# Reviewing substitutions in a minibinder against NTF2-related export protein 1

This site on NTF2-related export protein 1 poses a mixed chemical problem. Its β-strands expose aliphatic side chains among amides, hydroxyls and charges, while neighboring helices add aromatic and further charged groups. A binder has to cover the nonpolar surface while compensating the polar groups it takes away from water.

Target sequence: MASVDFKTYVGQACRAAEEFVNVYYSTMDKRRRLLSRLYMGTATLVWNGNAVSGQESLSEFFEMLPSSEFQINVVDCQPVHDEATPSQTTVLVVICGTVKFEGNKQRDFNQNFILTAQASPSNTVWKIASDCFRFQDWAC

Starting binder sequence: MSEREYYRREGLRKFRIYARALAQQRDSISEDILAKIFRGILKYAFRFYQEYFSDEEAREYFRDRVRIFRRLLRR

Predicted complex (target, then binder):
Amino acid sequence: MASVDFKTYVGQACRAAEEFVNVYYSTMDKRRRLLSRLYMGTATLVWNGNAVSGQESLSEFFEMLPSSEFQINVVDCQPVHDEATPSQTTVLVVICGTVKFEGNKQRDFNQNFILTAQASPSNTVWKIASDCFRFQDWAC
Amino acid sequence: MSEREYYRREGLRKFRIYARALAQQRDSISEDILAKIFRGILKYAFRFYQEYFSDEEAREYFRDRVRIFRRLLRR
Repeated sequence: MASVDFKTYVGQACRAAEEFVNVYYSTMDKRRRLLSRLYMGTATLVWNGNAVSGQESLSEFFEMLPSSEFQINVVDCQPVHDEATPSQTTVLVVICGTVKFEGNKQRDFNQNFILTAQASPSNTVWKIASDCFRFQDWAC
Repeated sequence: MSEREYYRREGLRKFRIYARALAQQRDSISEDILAKIFRGILKYAFRFYQEYFSDEEAREYFRDRVRIFRRLLRR
């Protein structure tokens, strides 16, 4: 049976991940120019199989995308044992939802983040270490 | 359903979700980091279920999940 501390830790990670996800997609939809700041400088995004690495490239990539309206259906969070990332809290976040880009039909998507957090002097700061975004393939 | 069977089934269901997601990250992080994160996920999840596993079942837990993840990486 998991201890109260263990269950409390899992709950805190899930709440942090959900808050981050809300900020992420709000930023994507409404403050696109700031989105790359949510990524670590070493982060890579794989967008439908195409890799984009580094702050400058990510910023350019996001600016080229049309205006978006994201709706999030499911968020799952899986914390990673501290031994794997001794100086950081690491979580894997799995997201499903829909998006409408201007000029395009609404599409289902999957995205997953590897998020890390390191305490700053004033606040814990969450950043995306790695990101995979895919439109969900559908076949009838 | 017993508490033991519930946690074993739920653990595998969640594992499949996270293993698929992590396998998709193979092109965005190095194999070394990917493996560290994968082992970290298994160790974290196992802490939640460890009281429900014998030593033999624990070995099977890790072996089966490694097998599943390797299969996902080949896709």

All structures and binding effects described here come from computational prediction, not laboratory measurement.

The binder is a 75-residue protein whose first helix lies across the target's strands. Its second helix runs past the target's V80–H81 loop toward target F6. Each variant is built on the current lead, which is initially the starting design.

## K36R

The predicted affinity of the K36R variant comes out even with the current lead. Lysine at this second-helix position only grazes target A84, and arginine does likewise with the same charge. Binder I41 picks up a contact with target V80, to no evident benefit. K36 stays.

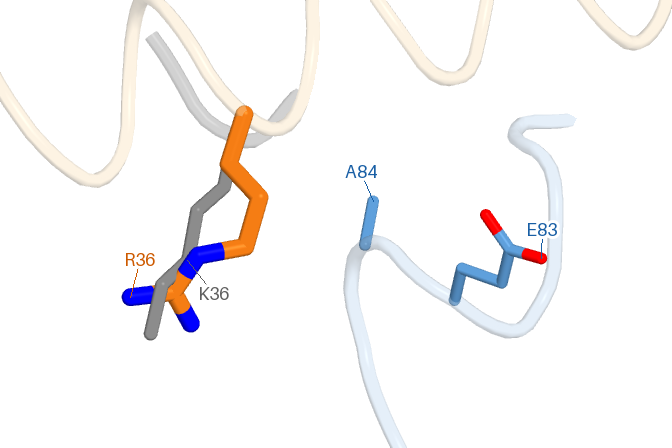
K36R near target E83 and A84, with the old side chain in gray, the new one in orange and target residues in blue. Dashes in these pictures mark polar contacts in a single prediction; some don't hold up in repeat predictions, and the text doesn't count them.

## Q25I

Q25I is predicted to make a far poorer binder than the current lead. From the first helix, Q25 hydrogen-bonds to target N112, including its backbone, and to target S130, while resting against target I114 and D131. An isoleucine side chain cannot make those bonds, which probably explains the loss, although the variant cannot be placed reliably enough to describe its contacts. Q25 is retained.

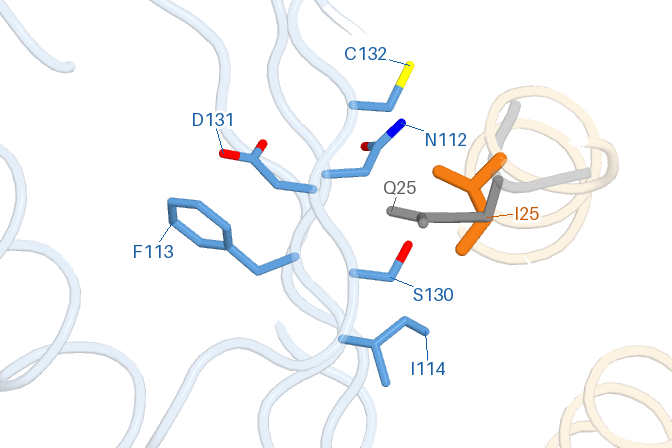
Q25I beside target N112, I114, S130 and D131.

## Y18K

The Y18K variant is expected to bind less tightly than the current lead. This first-helix tyrosine spreads over target D76, C77, Q78, L92 and V94 and hydrogen-bonds to the target's C77 backbone. Lysine bonds to target Q78 and still meets target L92 but gives up the rest, and binder I17 loses target V94. A flexible chain seems to cover this patch less well than a ring, and Y18 remains.

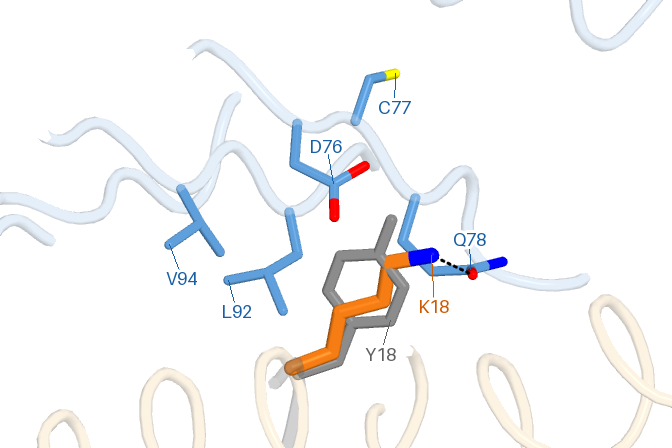
Y18K with target D76, C77, Q78, L92 and V94.

## Q25N

For Q25N, computed binding is lower than for the current lead. Asparagine keeps an amide and still hydrogen-bonds to target N112 and S130, but loses the target's N112 backbone bond and D131 contact. Binder S28 also loses its bond to target S130. Together with Q25I, this suggests that both the amide and glutamine's extra reach matter. The substitution is dropped.

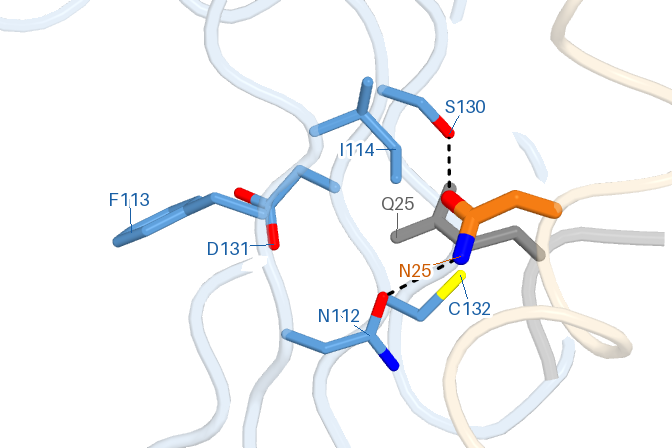
Q25N among target N112, I114, S130 and D131.

## S28H

In the S28H variant, modelled recognition of the target is poorer than in the current lead. Serine, at the end of the first helix, touches target T44 and hydrogen-bonds to target S130. Histidine preserves both interactions and adds target V46, so the contacts do not explain the decline. S28 is kept.

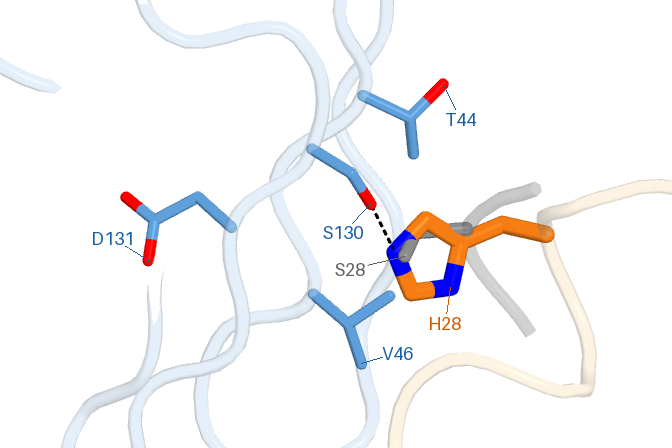
S28H alongside target T44, V46 and S130.

## I29R

I read I29R as a large predicted loss for binding against the current lead. Isoleucine, in the loop between the helices, only brushes target I114 and S130. Arginine hydrogen-bonds to target S130, and packing shifts elsewhere: binder L22 and I41 gain contacts, but binder Q24 loses target R134 and binder I37 loses target I114. A charge here may disturb nonpolar packing that positions the helices. I29 stays.

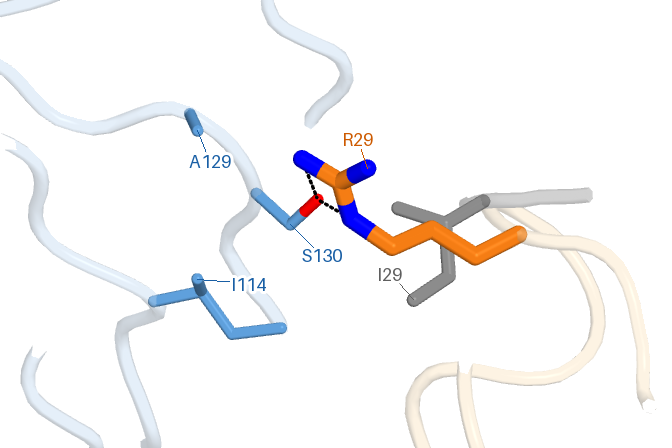
I29R near target I114, A129 and S130.

## I41V

Set against the current lead, the computed affinity of I41V comes out about level. Both branched side chains lean on target Q78 from the second helix, and in the variant binder L22 also meets target L92. Isoleucine's extra carbon appears dispensable, but removing it brings no advantage, so I41 remains.

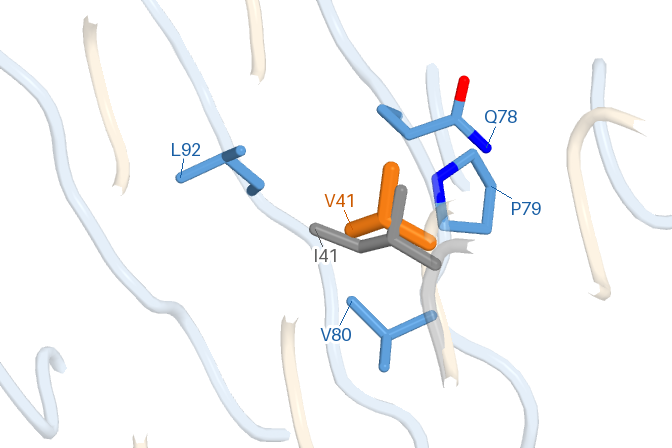
I41V with target Q78, V80 and L92.

## G11V

G11V is predicted to leave the binder weaker than the current lead. Neither residue at this first-helix position has a persistent target contact, so the effect is presumably indirect. Binder Y18 leaves target C77 and hydrogen-bonds to target D76 instead, while binder I17 loses target V94. New contacts from binder A21 and L22 apparently fail to compensate. The added bulk may shift how the helix sits, and G11 is retained.

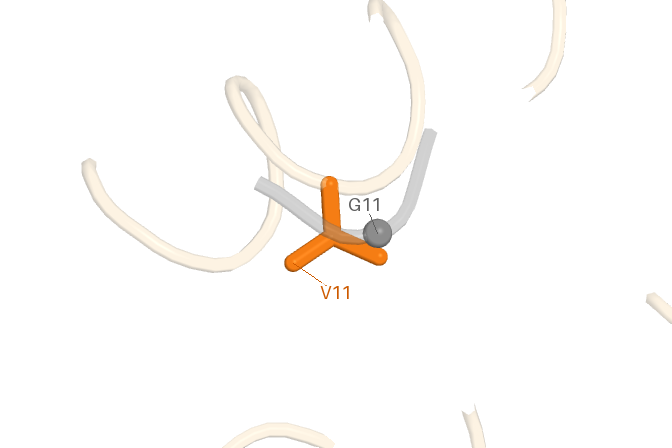
G11V, with no target residue close enough to be drawn.

## E51A

The E51A variant is expected to bind about as tightly as the current lead. In this design, neither glutamate nor alanine consistently reaches the target from the loop after the second helix, which fits the lack of effect. E51 is kept.

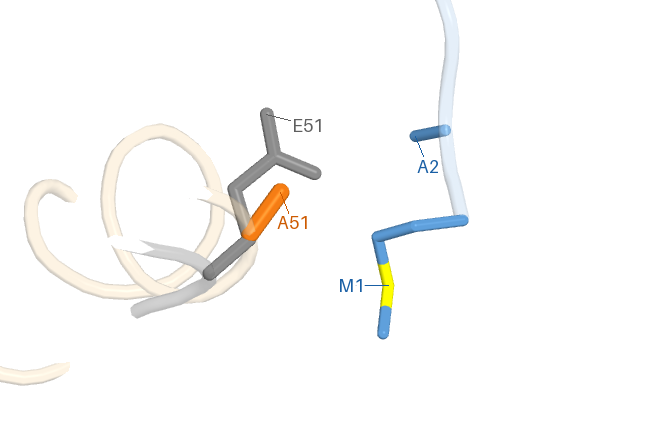
E51A near target M1 and A2.

## Q24R

With Q24R, predicted binding falls below that of the current lead. This first-helix glutamine hydrogen-bonds to target N112 and lies against target R134. Arginine touches target C132 and R134 but forfeits the hydrogen bond and brings its positive charge close to the target arginine. Both the lost bond and repulsion plausibly contribute. Q24 stays.

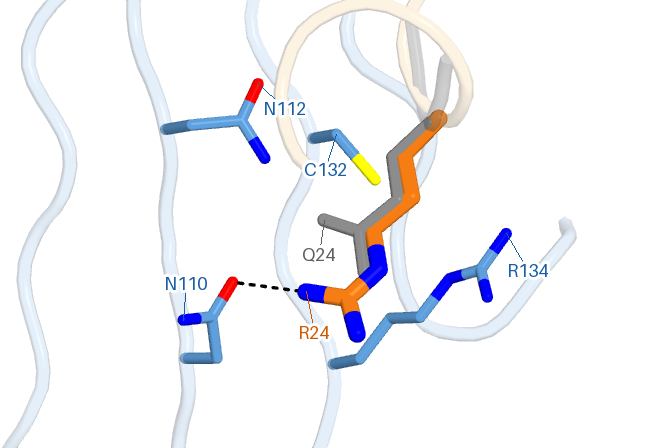
Q24R beside target N112, C132 and R134.

## Y18H

In the Y18H variant, modelled recognition is intact relative to the current lead. Histidine gives up tyrosine's contacts with target C77 and V94, but hydrogen-bonds to target D76 and Q78 and still rests on target Q78 and L92. Unlike lysine, it preserves a flat ring and an interaction with target D76, either of which may explain why it is tolerated. The lead keeps Y18.

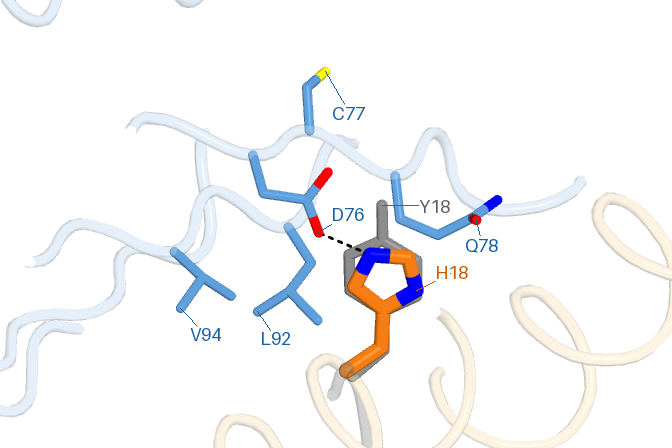
Y18H with target D76, C77, Q78, L92 and V94.

## Y44N

The way I see it, Y44N is a predicted gain for binding over the current lead. This second-helix tyrosine contacts target F6, Y9, V10, P79 and H81. Asparagine covers less surface, keeping target F6 and H81, but forms a hydrogen bond to the backbone of target P79. Binder I41 also reaches target L92. Satisfying a backbone carbonyl, perhaps with closer seating of the helix, seems worth more here than aromatic bulk. Y44N becomes the current lead.

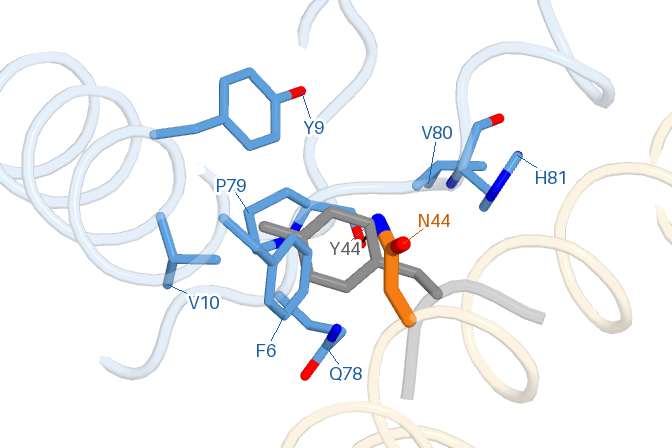
Y44N among target F6, Y9, V10, P79 and H81.

## K43R

The predicted affinity of K43R comes out even with the current lead, which now carries N44. From the second helix, lysine and arginine each lie against target H81 and form a salt bridge with target E83, so they appear interchangeable. The substitution is not adopted.

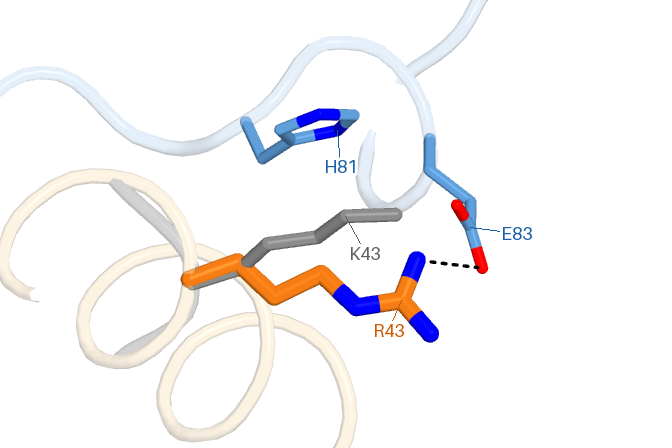
K43R beside target H81 and E83.

## L22Q

Against the current lead, L22Q is predicted to give a much poorer binder. Leucine on the first helix makes only glancing contact with target I114, and glutamine is similarly marginal against target L92. These contacts cannot account for so large a loss. Leucine may instead support the binder's own hydrophobic core, where an amide would be costly. L22 remains.

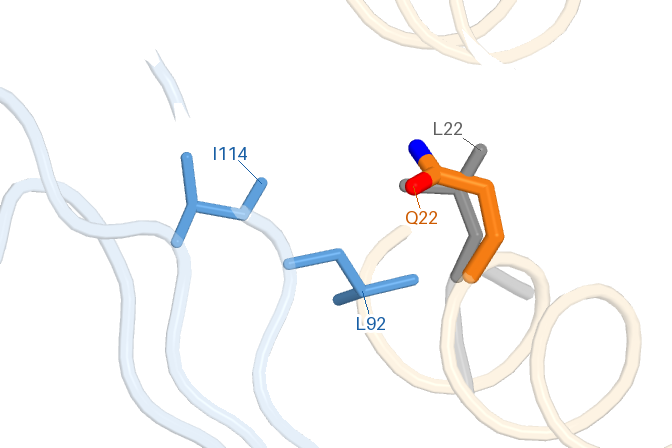
L22Q near target L92 and I114.

## K43I

The K43I variant is expected to bind more tightly than the current lead. Isoleucine keeps the contact with target H81 and surrenders lysine's salt bridge to target E83. Binder R39 takes over that pairing, and binder E51 forms a salt bridge with target K7. Since arginine at position 43 offers no gain, the benefit may come from placing a compact nonpolar group against the target histidine while other residues handle the charges. K43I joins Y44N in the current lead.

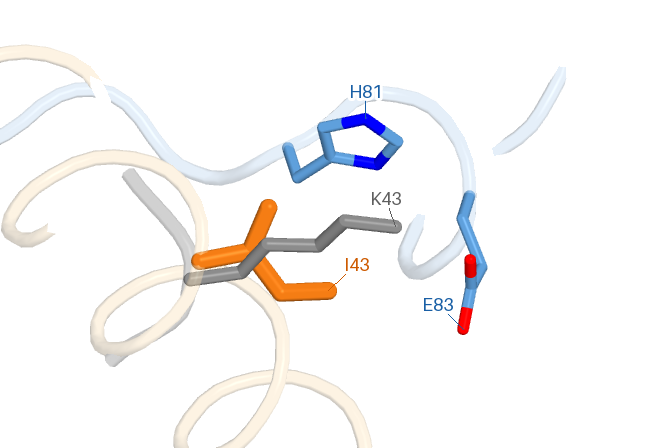
K43I beside target H81 and E83.

## L22R

For L22R, computed binding is far lower than for the current lead. Leucine's faint contact with target I114 disappears, and arginine finds no lasting partner on the target. Binder Y18 loses target D76 and C77 while bonding to target Q78, and binder R13 and R20 reach target D76 and W138, respectively. As with L22Q, a polar replacement may upset the packing that holds the first helix in place. L22 is retained.

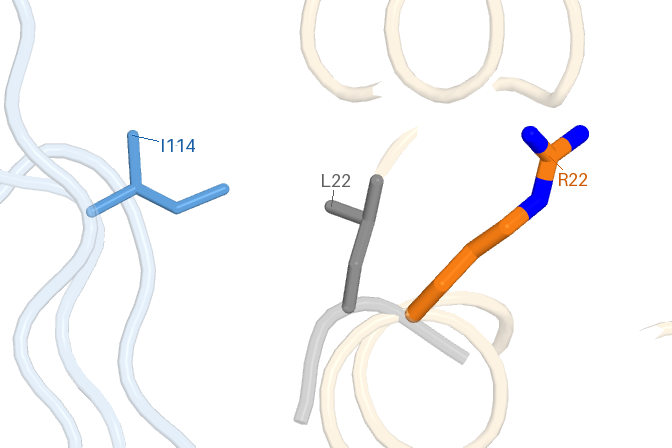
L22R near target I114.

## R39K

In the R39K variant, predicted recognition matches that of the current lead. Lysine reproduces arginine's salt bridge from the second helix to target E83, suggesting that either positive group serves. R39 stays.

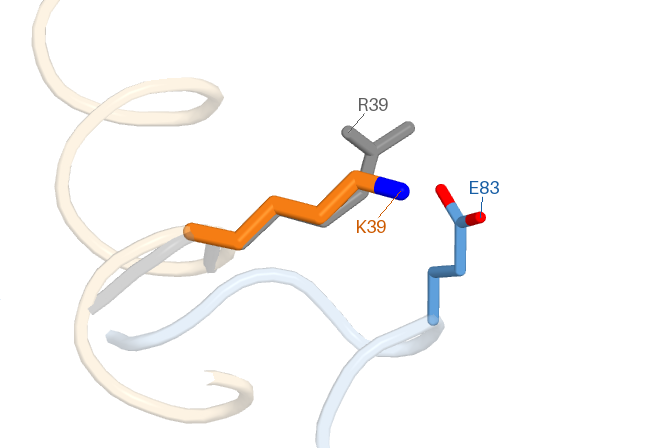
R39K with target E83.

## F48Y

I take F48Y to be a non-event for predicted binding relative to the current lead. Both rings sit against target F6, K7 and V10 from late in the second helix. The added hydroxyl finds no hydrogen bond with the target, so the shared ring probably does the work. F48 is kept.

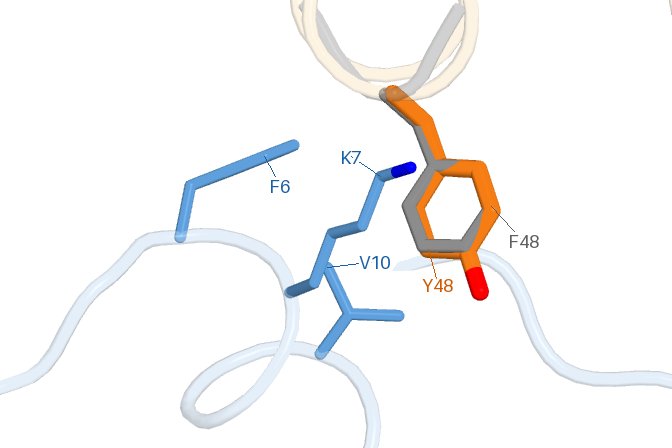
F48Y alongside target F6, K7 and V10.

## I29L

The modelled affinity of I29L comes out about even with the current lead. Leucine settles against target S130, where isoleucine only skims target I114 and S130, and binder Q50 gains a hydrogen bond to the backbone of target M1. Read alongside I29R, this suggests that nonpolar character matters more here than exact branching. The lead is unchanged.

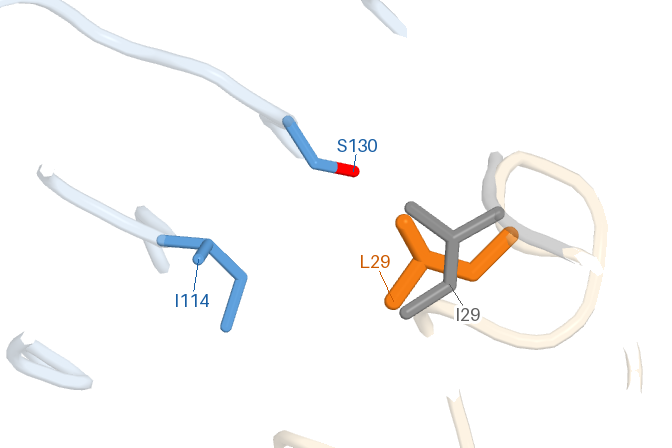
I29L near target I114 and S130.

## Y44N+K43I

The best design overall is Y44N+K43I. It is predicted to bind far better than the starting design, and its interface is modelled with confidence.

Final binder sequence: MSEREYYRREGLRKFRIYARALAQQRDSISEDILAKIFRGILINAFRFYQEYFSDEEAREYFRDRVRIFRRLLRR

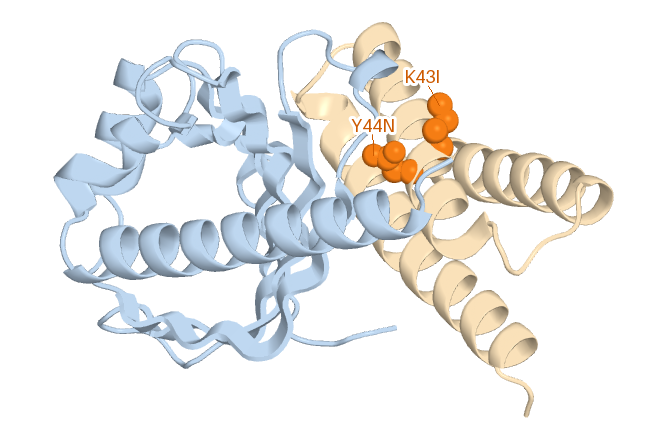
The whole final complex, with the target in pale blue, the binder in pale orange and the Y44N+K43I side chains as orange spheres.

## What this target wants from a binder

On the first helix, the predictions favor a ring at binder position 18, either tyrosine or histidine, over target Q78 and L92. They favor glutamine at binder positions 24 and 25 for hydrogen bonding around target N112, with Q25 also reaching target S130. Binder I17 and A21 cover target V94, though neither is varied here.

On the second helix, they favor asparagine at position 44 to meet the target's P79 backbone, and isoleucine at 43 against target H81. Either positive residue at binder position 39 pairs with target E83, and phenylalanine or tyrosine at 48 covers target F6, K7 and V10. Binder positions 36 and 41 tolerate conservative changes. Binder E51 pairs with target K7, but the neutral E51A result predates that bridge and does not test its value.

The predictions argue against shortening or removing the amide side chain of binder Q25, putting lysine at 18, placing arginine at 24 beside target R134, or adding bulk at binder G11 and S28. They also strongly favor keeping binder positions 22 and 29 aliphatic: the original residues hardly touch the target, yet their polar or charged replacements cause some of the largest predicted losses.